User: The target is a YCII-related domain-containing protein, with this sequence: MLSPGSLGSATEEERGSLTPEANAEFLRRWAAWVDSVGDSLVDPGAPLHQKIRLTSTGADRFEDTKVAYAIVEAPSQEQVLQMFAAHPHLGLLTGNSIDVLECPAPPA

The starting design is a 91-residue minibinder: SDYSYEYVGEAIYDVYDENGNLVARVRVRWARYRDDDYYYDLYLQAAYIYIEGNNVYIFLSALREDSDGRKAYYYYAHRFPLNGEYTIDIR

In silico complex, binder last:
Amino acid sequence: MLSPGSLGSATEEERGSLTPEANAEFLRRWAAWVDSVGDSLVDPGAPLHQKIRLTSTGADRFEDTKVAYAIVEAPSQEQVLQMFAAHPHLGLLTGNSIDVLECPAPPA
Amino acid sequence: SDYSYEYVGEAIYDVYDENGNLVARVRVRWARYRDDDYYYDLYLQAAYIYIEGNNVYIFLSALREDSDGRKAYYYYAHRFPLNGEYTIDIR
């Protein structure tokens, strides 16, 4: 079993340009995606904001293009890619992307 | 630096099944954030709610407007068992 996470990318400027109609349609498509993933969905996700980079010398606020995450479990990476390929994030704004990150289980 | 969240609004959703039975109550609260010279407001913009199996699903979008004049939609999803009362804080 793989426990991959995902990071969706967009800019705040582009996200601010959505119409109310596009936003409402995204919610419906997101709900449909959640339903299609079913029991494989570990965490449907949340926004990523108030980002802080912590180093040995301190902490500073930073910004990047990562706007949200989601977590699924699936038998193979190929199945995970198929799940996220259908995610409505990819069609919401031109240039949106999903980074897929595998989090393997610890050795037994 | 110090920061704070102040809850500035709420919506209450009574969720009924196809037979008219109340099967969930979901309170959604949204907040203003303030830290030093930076602040933002979140405003609940849309909700999509449905029942599937023994759960209620609620999908929310909120519009964040910040002190730099930037706007963005944030999206939240929750899954709760039926026959309960729940609070969601978006911030």

How does it sit on the target?

Expert: It lays a β-sheet across the target's helices and loops. Binder Y48, Y50, Y57, F59, S61 and Y75, on strands 3 to 5, cover the helical stretch from target N23 to V34. Binder Y74, Y76 and A77 meet the target loop around P44 and P47, while binder R64 and D35 form salt bridges with target E12 and R61, respectively.

All structures and outcomes here are computed predictions, not measurements. Each variant is compared with the reference, the best design so far.

User: What does S61L/Y75F do?

Expert: Binder S61 and Y75 both hydrogen-bond to target N23 and touch L27, and Y75 also lies against target F26 and W30. The variant ranks far lower, with no reliable placement on the target. Lost hydroxyls or extra bulk at position 61 could be responsible.

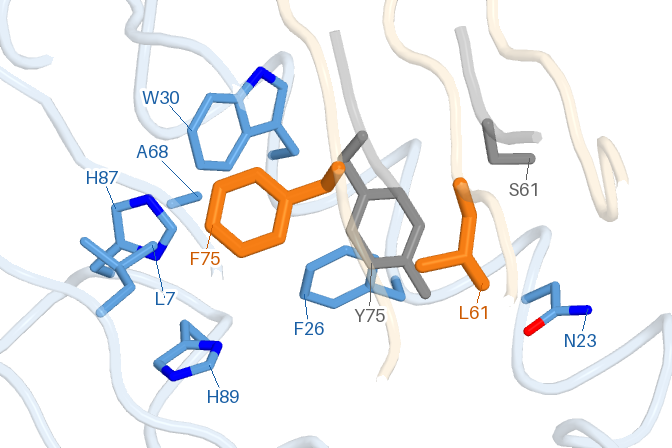
S61L and Y75F near target N23, F26 and W30, with old side chains gray, new ones orange and target residues blue. In every panel, a dashed line is a polar contact in that particular model; only those that persist from model to model count as bonds in the text.

User: And A72Y/R79L?

Expert: On binder strand 5, A72 rests against target E12 and R79 grazes target L41. The pair is predicted to weaken binding greatly and yields no trustworthy pose. Tyrosine may not fit where alanine sits, but its effect is not isolated.

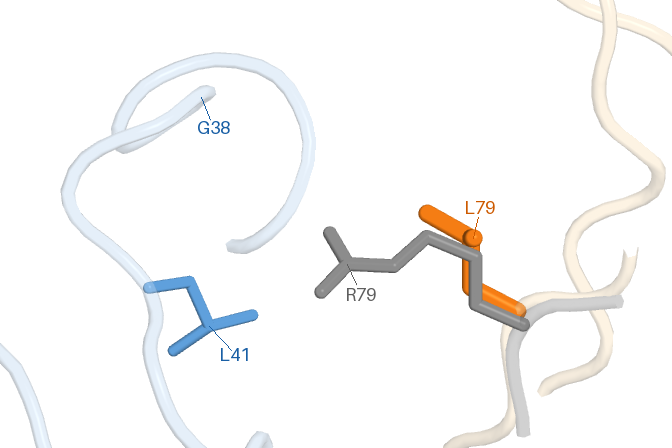
R79L beside target G38 and L41, with the variant overlaid on the reference pose.

User: What about R91E alone?

Expert: R91, the binder's last residue, hydrogen-bonds through its backbone to target H49. Glutamate ranks far lower, and the complex becomes uncertain. A backbone bond does not require arginine, so that contact doesn't explain the result; the charge reversal may matter.

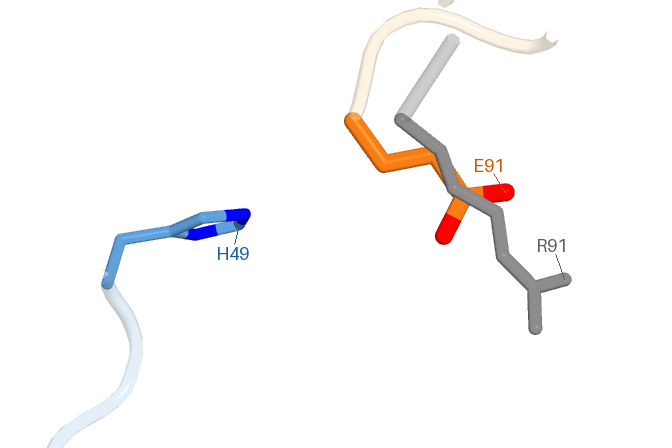
R91E beside target H49.

User: How does A46M/R64N fare?

Expert: Binder A46 lightly brushes target N23 and L27, and binder R64 pairs with target E12. This is predicted to impair binding severely, leaving no dependable pose. Crowding by methionine and loss of the salt bridge are both plausible causes.

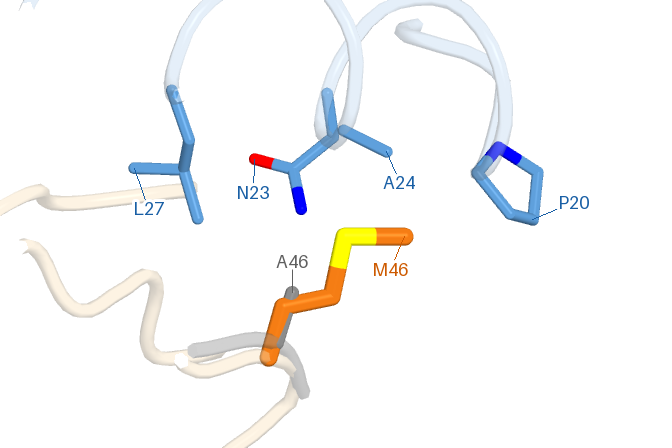
A46M near target P20, N23, A24 and L27, overlaid on the reference pose.

User: What happens with Y33R/R70G?

Expert: Binder Y33, on strand 2, lies against target Q50 and hydrogen-bonds to target R61, while binder R70 just reaches target E12. The variant ranks far lower and cannot be placed with confidence. The new arginine might repel target R61, or glycine might loosen strand 5. The starting design remains the reference.

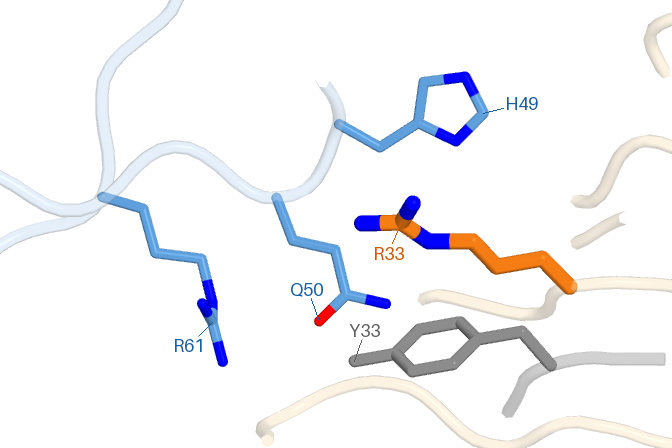
Y33R near target H49, Q50 and R61.

User: And Y50R/S61A?

Expert: Binder Y50, on strand 3, touches target A31 and hydrogen-bonds to its backbone. Binder S61, on strand 4, bonds to target N23 and touches L27. The pair is predicted to strengthen binding greatly and becomes the reference.

R50 forms a salt bridge with target D35, and A61 fits against target N23 and L27. Binder Y48 and F59 also gain contact with L27, though binder Y40 loses its bond to target Q50. Charge pairing and a closer fit against the helix may both help, but neither substitution can be credited alone.

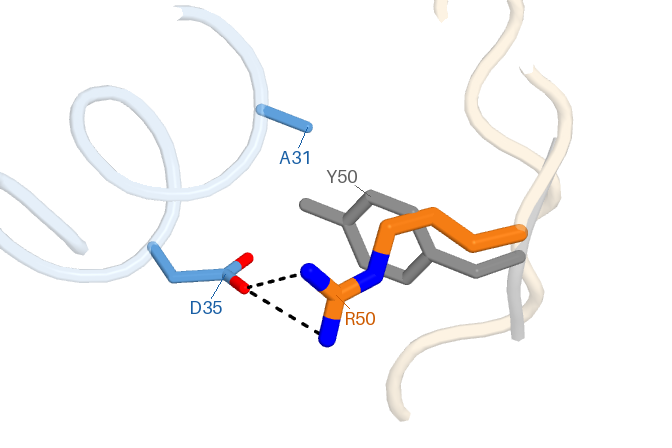
Y50R beside target A31 and D35.

User: What does A47V/Y57W do on that background?

Expert: Binder A47 skims target L27, and binder Y57, on strand 4, rests on target V34. This variant ranks higher, and both substitutions carry forward. V47 still hardly meets L27, whereas W57 keeps V34 and reaches target P44. The larger ring may help by spanning helix and loop, although valine, which suits β-strands, could contribute too.

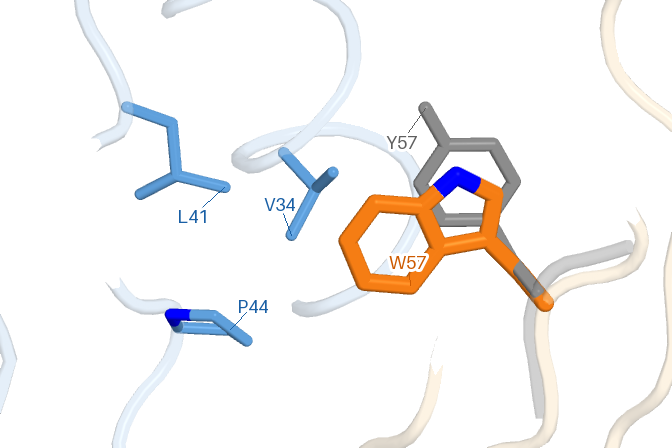
Y57W among target V34, L41 and P44.

User: What about K71Y?

Expert: Binder K71, on strand 5, shares a backbone-to-backbone hydrogen bond with target G16. Predicted binding is essentially unchanged, so the reference keeps lysine. Y71 lies against target R15 as binder Y74 loses that contact, and binder A46 gains target N23 and A24. The gains and losses may cancel.

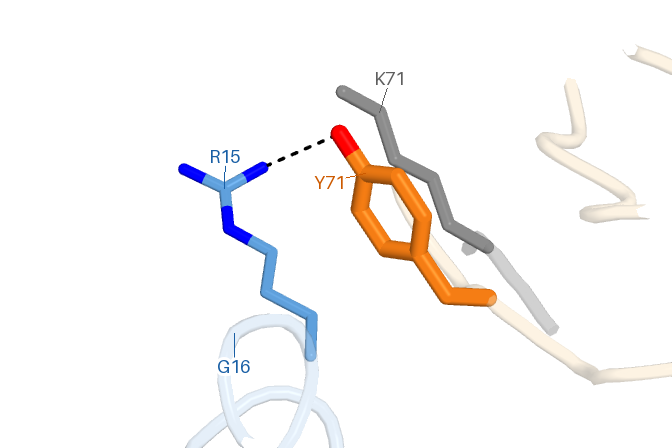
K71Y beside target R15 and G16.

User: How does A46Q/F59I compare?

Expert: Binder A46 only grazes target L27, but F59, on strand 4, spreads over target L27, W30, A31 and V34. The pair is predicted to weaken binding sharply. Q46 hydrogen-bonds to target N23 and the backbone of P20, while I59 no longer reaches V34. The new polar bonds may not make up for a broad ring on this hydrophobic patch, though glutamine could itself be harmful.

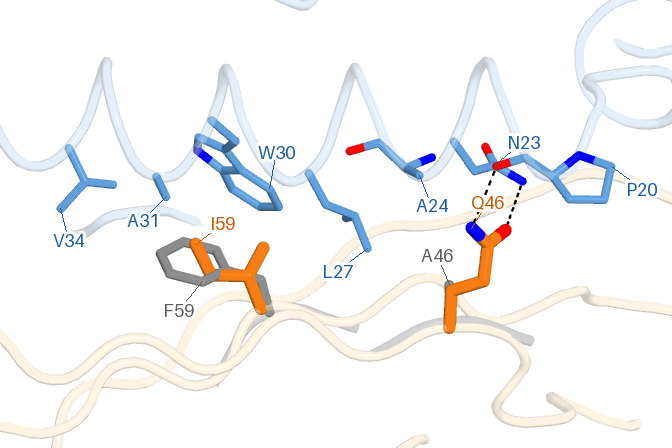
A46Q and F59I along target P20, N23, L27, W30, A31 and V34.

User: And Y73T?

Expert: Binder Y73, on strand 5, makes a backbone hydrogen bond to target R15 and leans on target L18 and N23. Threonine ranks about the same and is not kept. T73 bonds to the backbone of R15 without the ring's packing, and binder A46 gains contact with N23. The ring therefore appears dispensable here.

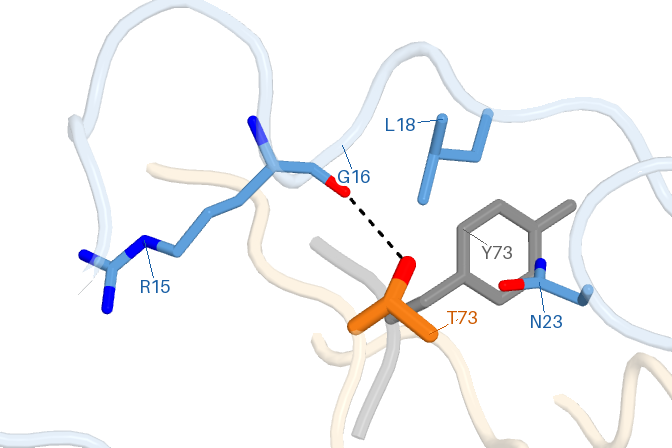
Y73T near target R15, G16, L18 and N23.

User: What about Y73Q/Y75I?

Expert: Binder Y73 has those same contacts, and Y75 hydrogen-bonds to target N23 while nestling against target F26, W30 and L92. The variant ranks far lower. Q73 bonds to N23, and I75 keeps F26 and W30 and meets target A68, but loses N23 and L92. Since position 73 tolerates threonine, losing Y75 is the likelier cause, though neither substitution is isolated.

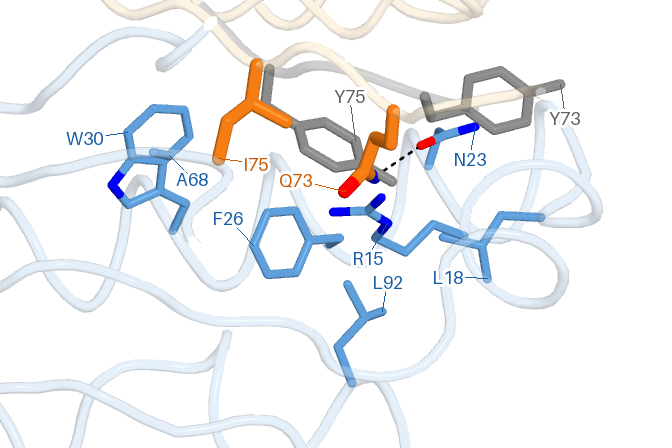
Y73Q and Y75I among target R15, N23, F26, W30, A68 and L92.

User: What does A61I/K71L do?

Expert: Binder A61 sits against target N23 and L27, and K71 has its backbone bond to target G16. Together the substitutions are predicted to impair binding greatly. I61 additionally reaches target F26, but binder Y75 loses its bond to N23. L71 only brushes target L7 and R15. Isoleucine may crowd its neighbours, although leucine could share the blame.

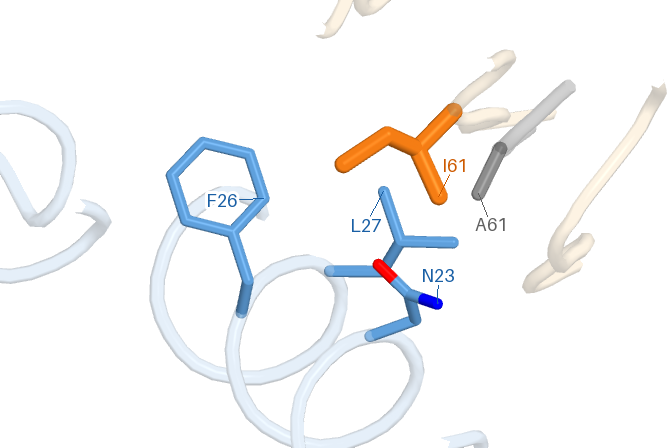
A61I against target N23, F26 and L27.

User: And E52K?

Expert: Binder E52, on strand 3, holds a negative charge near the likewise negative target D35. Lysine is predicted to improve binding, and this variant becomes the reference. K52 lies against that aspartate without a clear salt bridge, so the gain probably comes from replacing repulsion with a compatible charge.

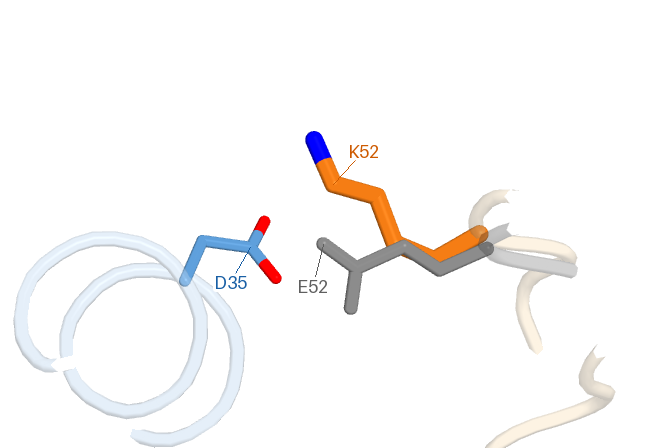
E52K beside target D35.

User: What does A61I do by itself?

Expert: Binder A61 still touches target N23 and L27. Isoleucine ranks far lower. It again reaches target F26, but binder D35 loses its salt bridge to target R61, and binder R50 and K71 lose their bonds to the target backbone. Binder K52 gains a salt bridge with target D35, apparently too little to compensate. Such scattered changes suggest that bulk here shifts the whole sheet.

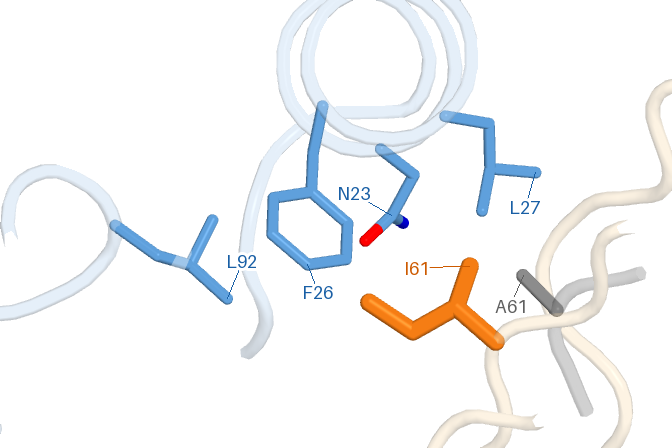
A61I among target N23, F26, L27 and L92.

User: How about K71R?

Expert: Binder K71 holds target G16 backbone to backbone. Arginine leaves the ranking about level, and the reference stands. R71 keeps that bond and adds another to the G16 backbone. With tyrosine also neutral, the side chain here seems to matter little.

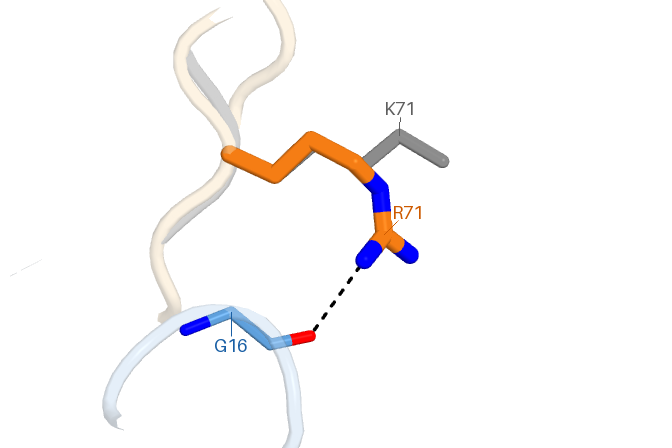
K71R beside target G16.

User: And R70D/Y73N?

Expert: In the reference, binder R70 rests on target E12, and Y73 contacts target R15, L18 and N23. The pair is predicted to weaken binding greatly, and no reliable pose emerges. Aspartate may repel E12, and both new residues are poor strand formers, but their effects cannot be separated.

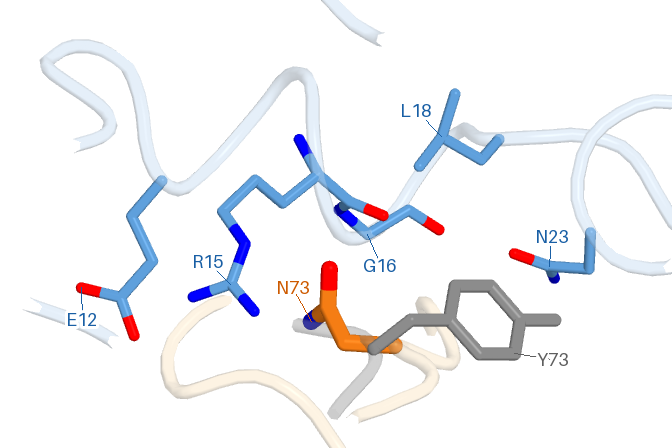
Y73N near target R15, L18 and N23, overlaid on the reference pose.

User: What happens with R34D/A72E?

Expert: Binder R34, on strand 2, has no consistent target contact, while A72 tucks against target E12 and R15. This ranks far lower, with the binder's placement unresolved. Glutamate may be too large or too negative beside E12, though R34D also makes the binder more acidic and could disturb its sheet.

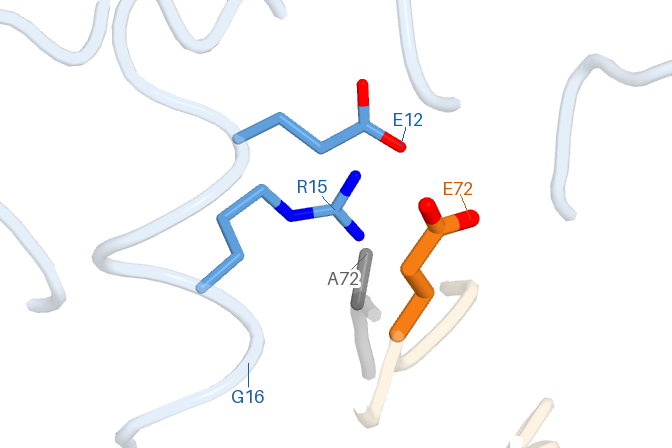
A72E near target E12, R15 and G16, overlaid on the reference pose.

User: What about R50E?

Expert: Binder R50 bonds to the backbone of target A31 and forms a salt bridge with target D35. Predicted binding hardly changes, and arginine stays. E50 puts a like charge near that aspartate, but binder K52 takes over both interactions and also touches target V34. One positive side chain in this area may be enough.

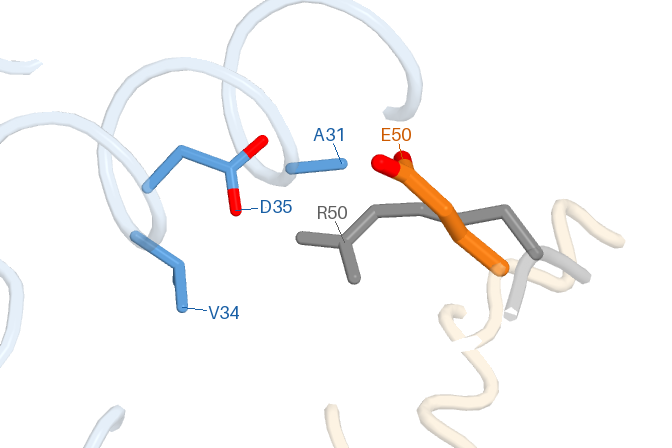
R50E near target A31, V34 and D35.

User: And Y33R/Y76A?

Expert: Binder Y33 lies against target Q50, and Y76, on strand 5, against target P47. The variant is predicted to impair binding severely. R33 and A76 keep those partners, but hydrogen bonds from binder R50, R64 and K71 to target A31, H49 and G16, respectively, disappear. Alanine probably covers the proline less well than a ring, and arginine may repel target R61; either could shift the binder.

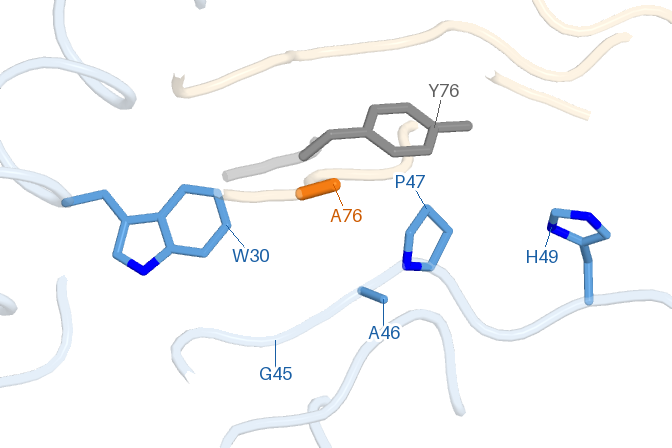
Y76A near target W30, P47 and H49.

User: Which design ranks highest overall?

Expert: The one carrying A47V/Y50R/E52K/Y57W/S61A, which ranks far higher than the start and has a confidently predicted interface. Its sequence is: SDYSYEYVGEAIYDVYDENGNLVARVRVRWARYRDDDYYYDLYLQAVYIRIKGNNVWIFLAALREDSDGRKAYYYYAHRFPLNGEYTIDIR

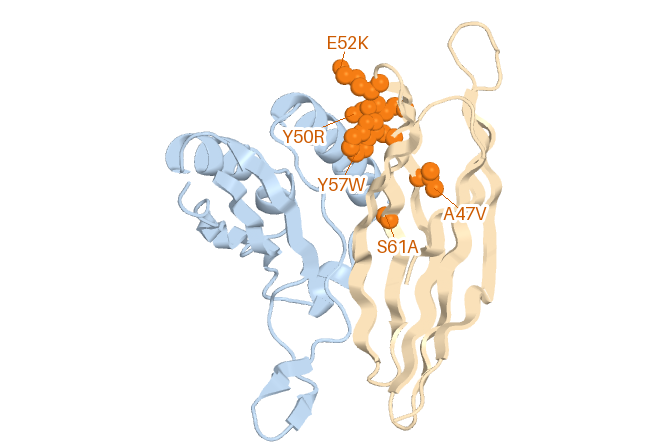
The final complex, with the target pale blue, the binder pale orange and side chains that differ from the start as orange spheres.

User: What does this target want from a binder?

Expert: The predictions favor a sheet with aromatic side chains over the target's hydrophobic helix face. Binder Y48, F59 and Y75 cover the patch around target F26, L27, W30 and A31, with Y75 also bonding to target N23, and W57 links target V34 to P44. Binder Y33 and Y76 cover target Q50 and P47. Support for these rings comes from contacts and paired substitutions, so their individual weights are uncertain. Amid them, binder position 61 should stay small, since isoleucine alone is predicted to weaken binding greatly.

At the edges, the predictions favor a positive side chain at binder position 50 or 52, facing target D35. Near target E12, they favor keeping binder R64, R70 and a small A72, again on evidence from pairs. Binder position 71 accepts tyrosine or arginine, and 73 accepts threonine. They argue against bulk at binder position 61, trimming the central rings, acidic residues near target E12, and glutamate at binder position 52 or 91.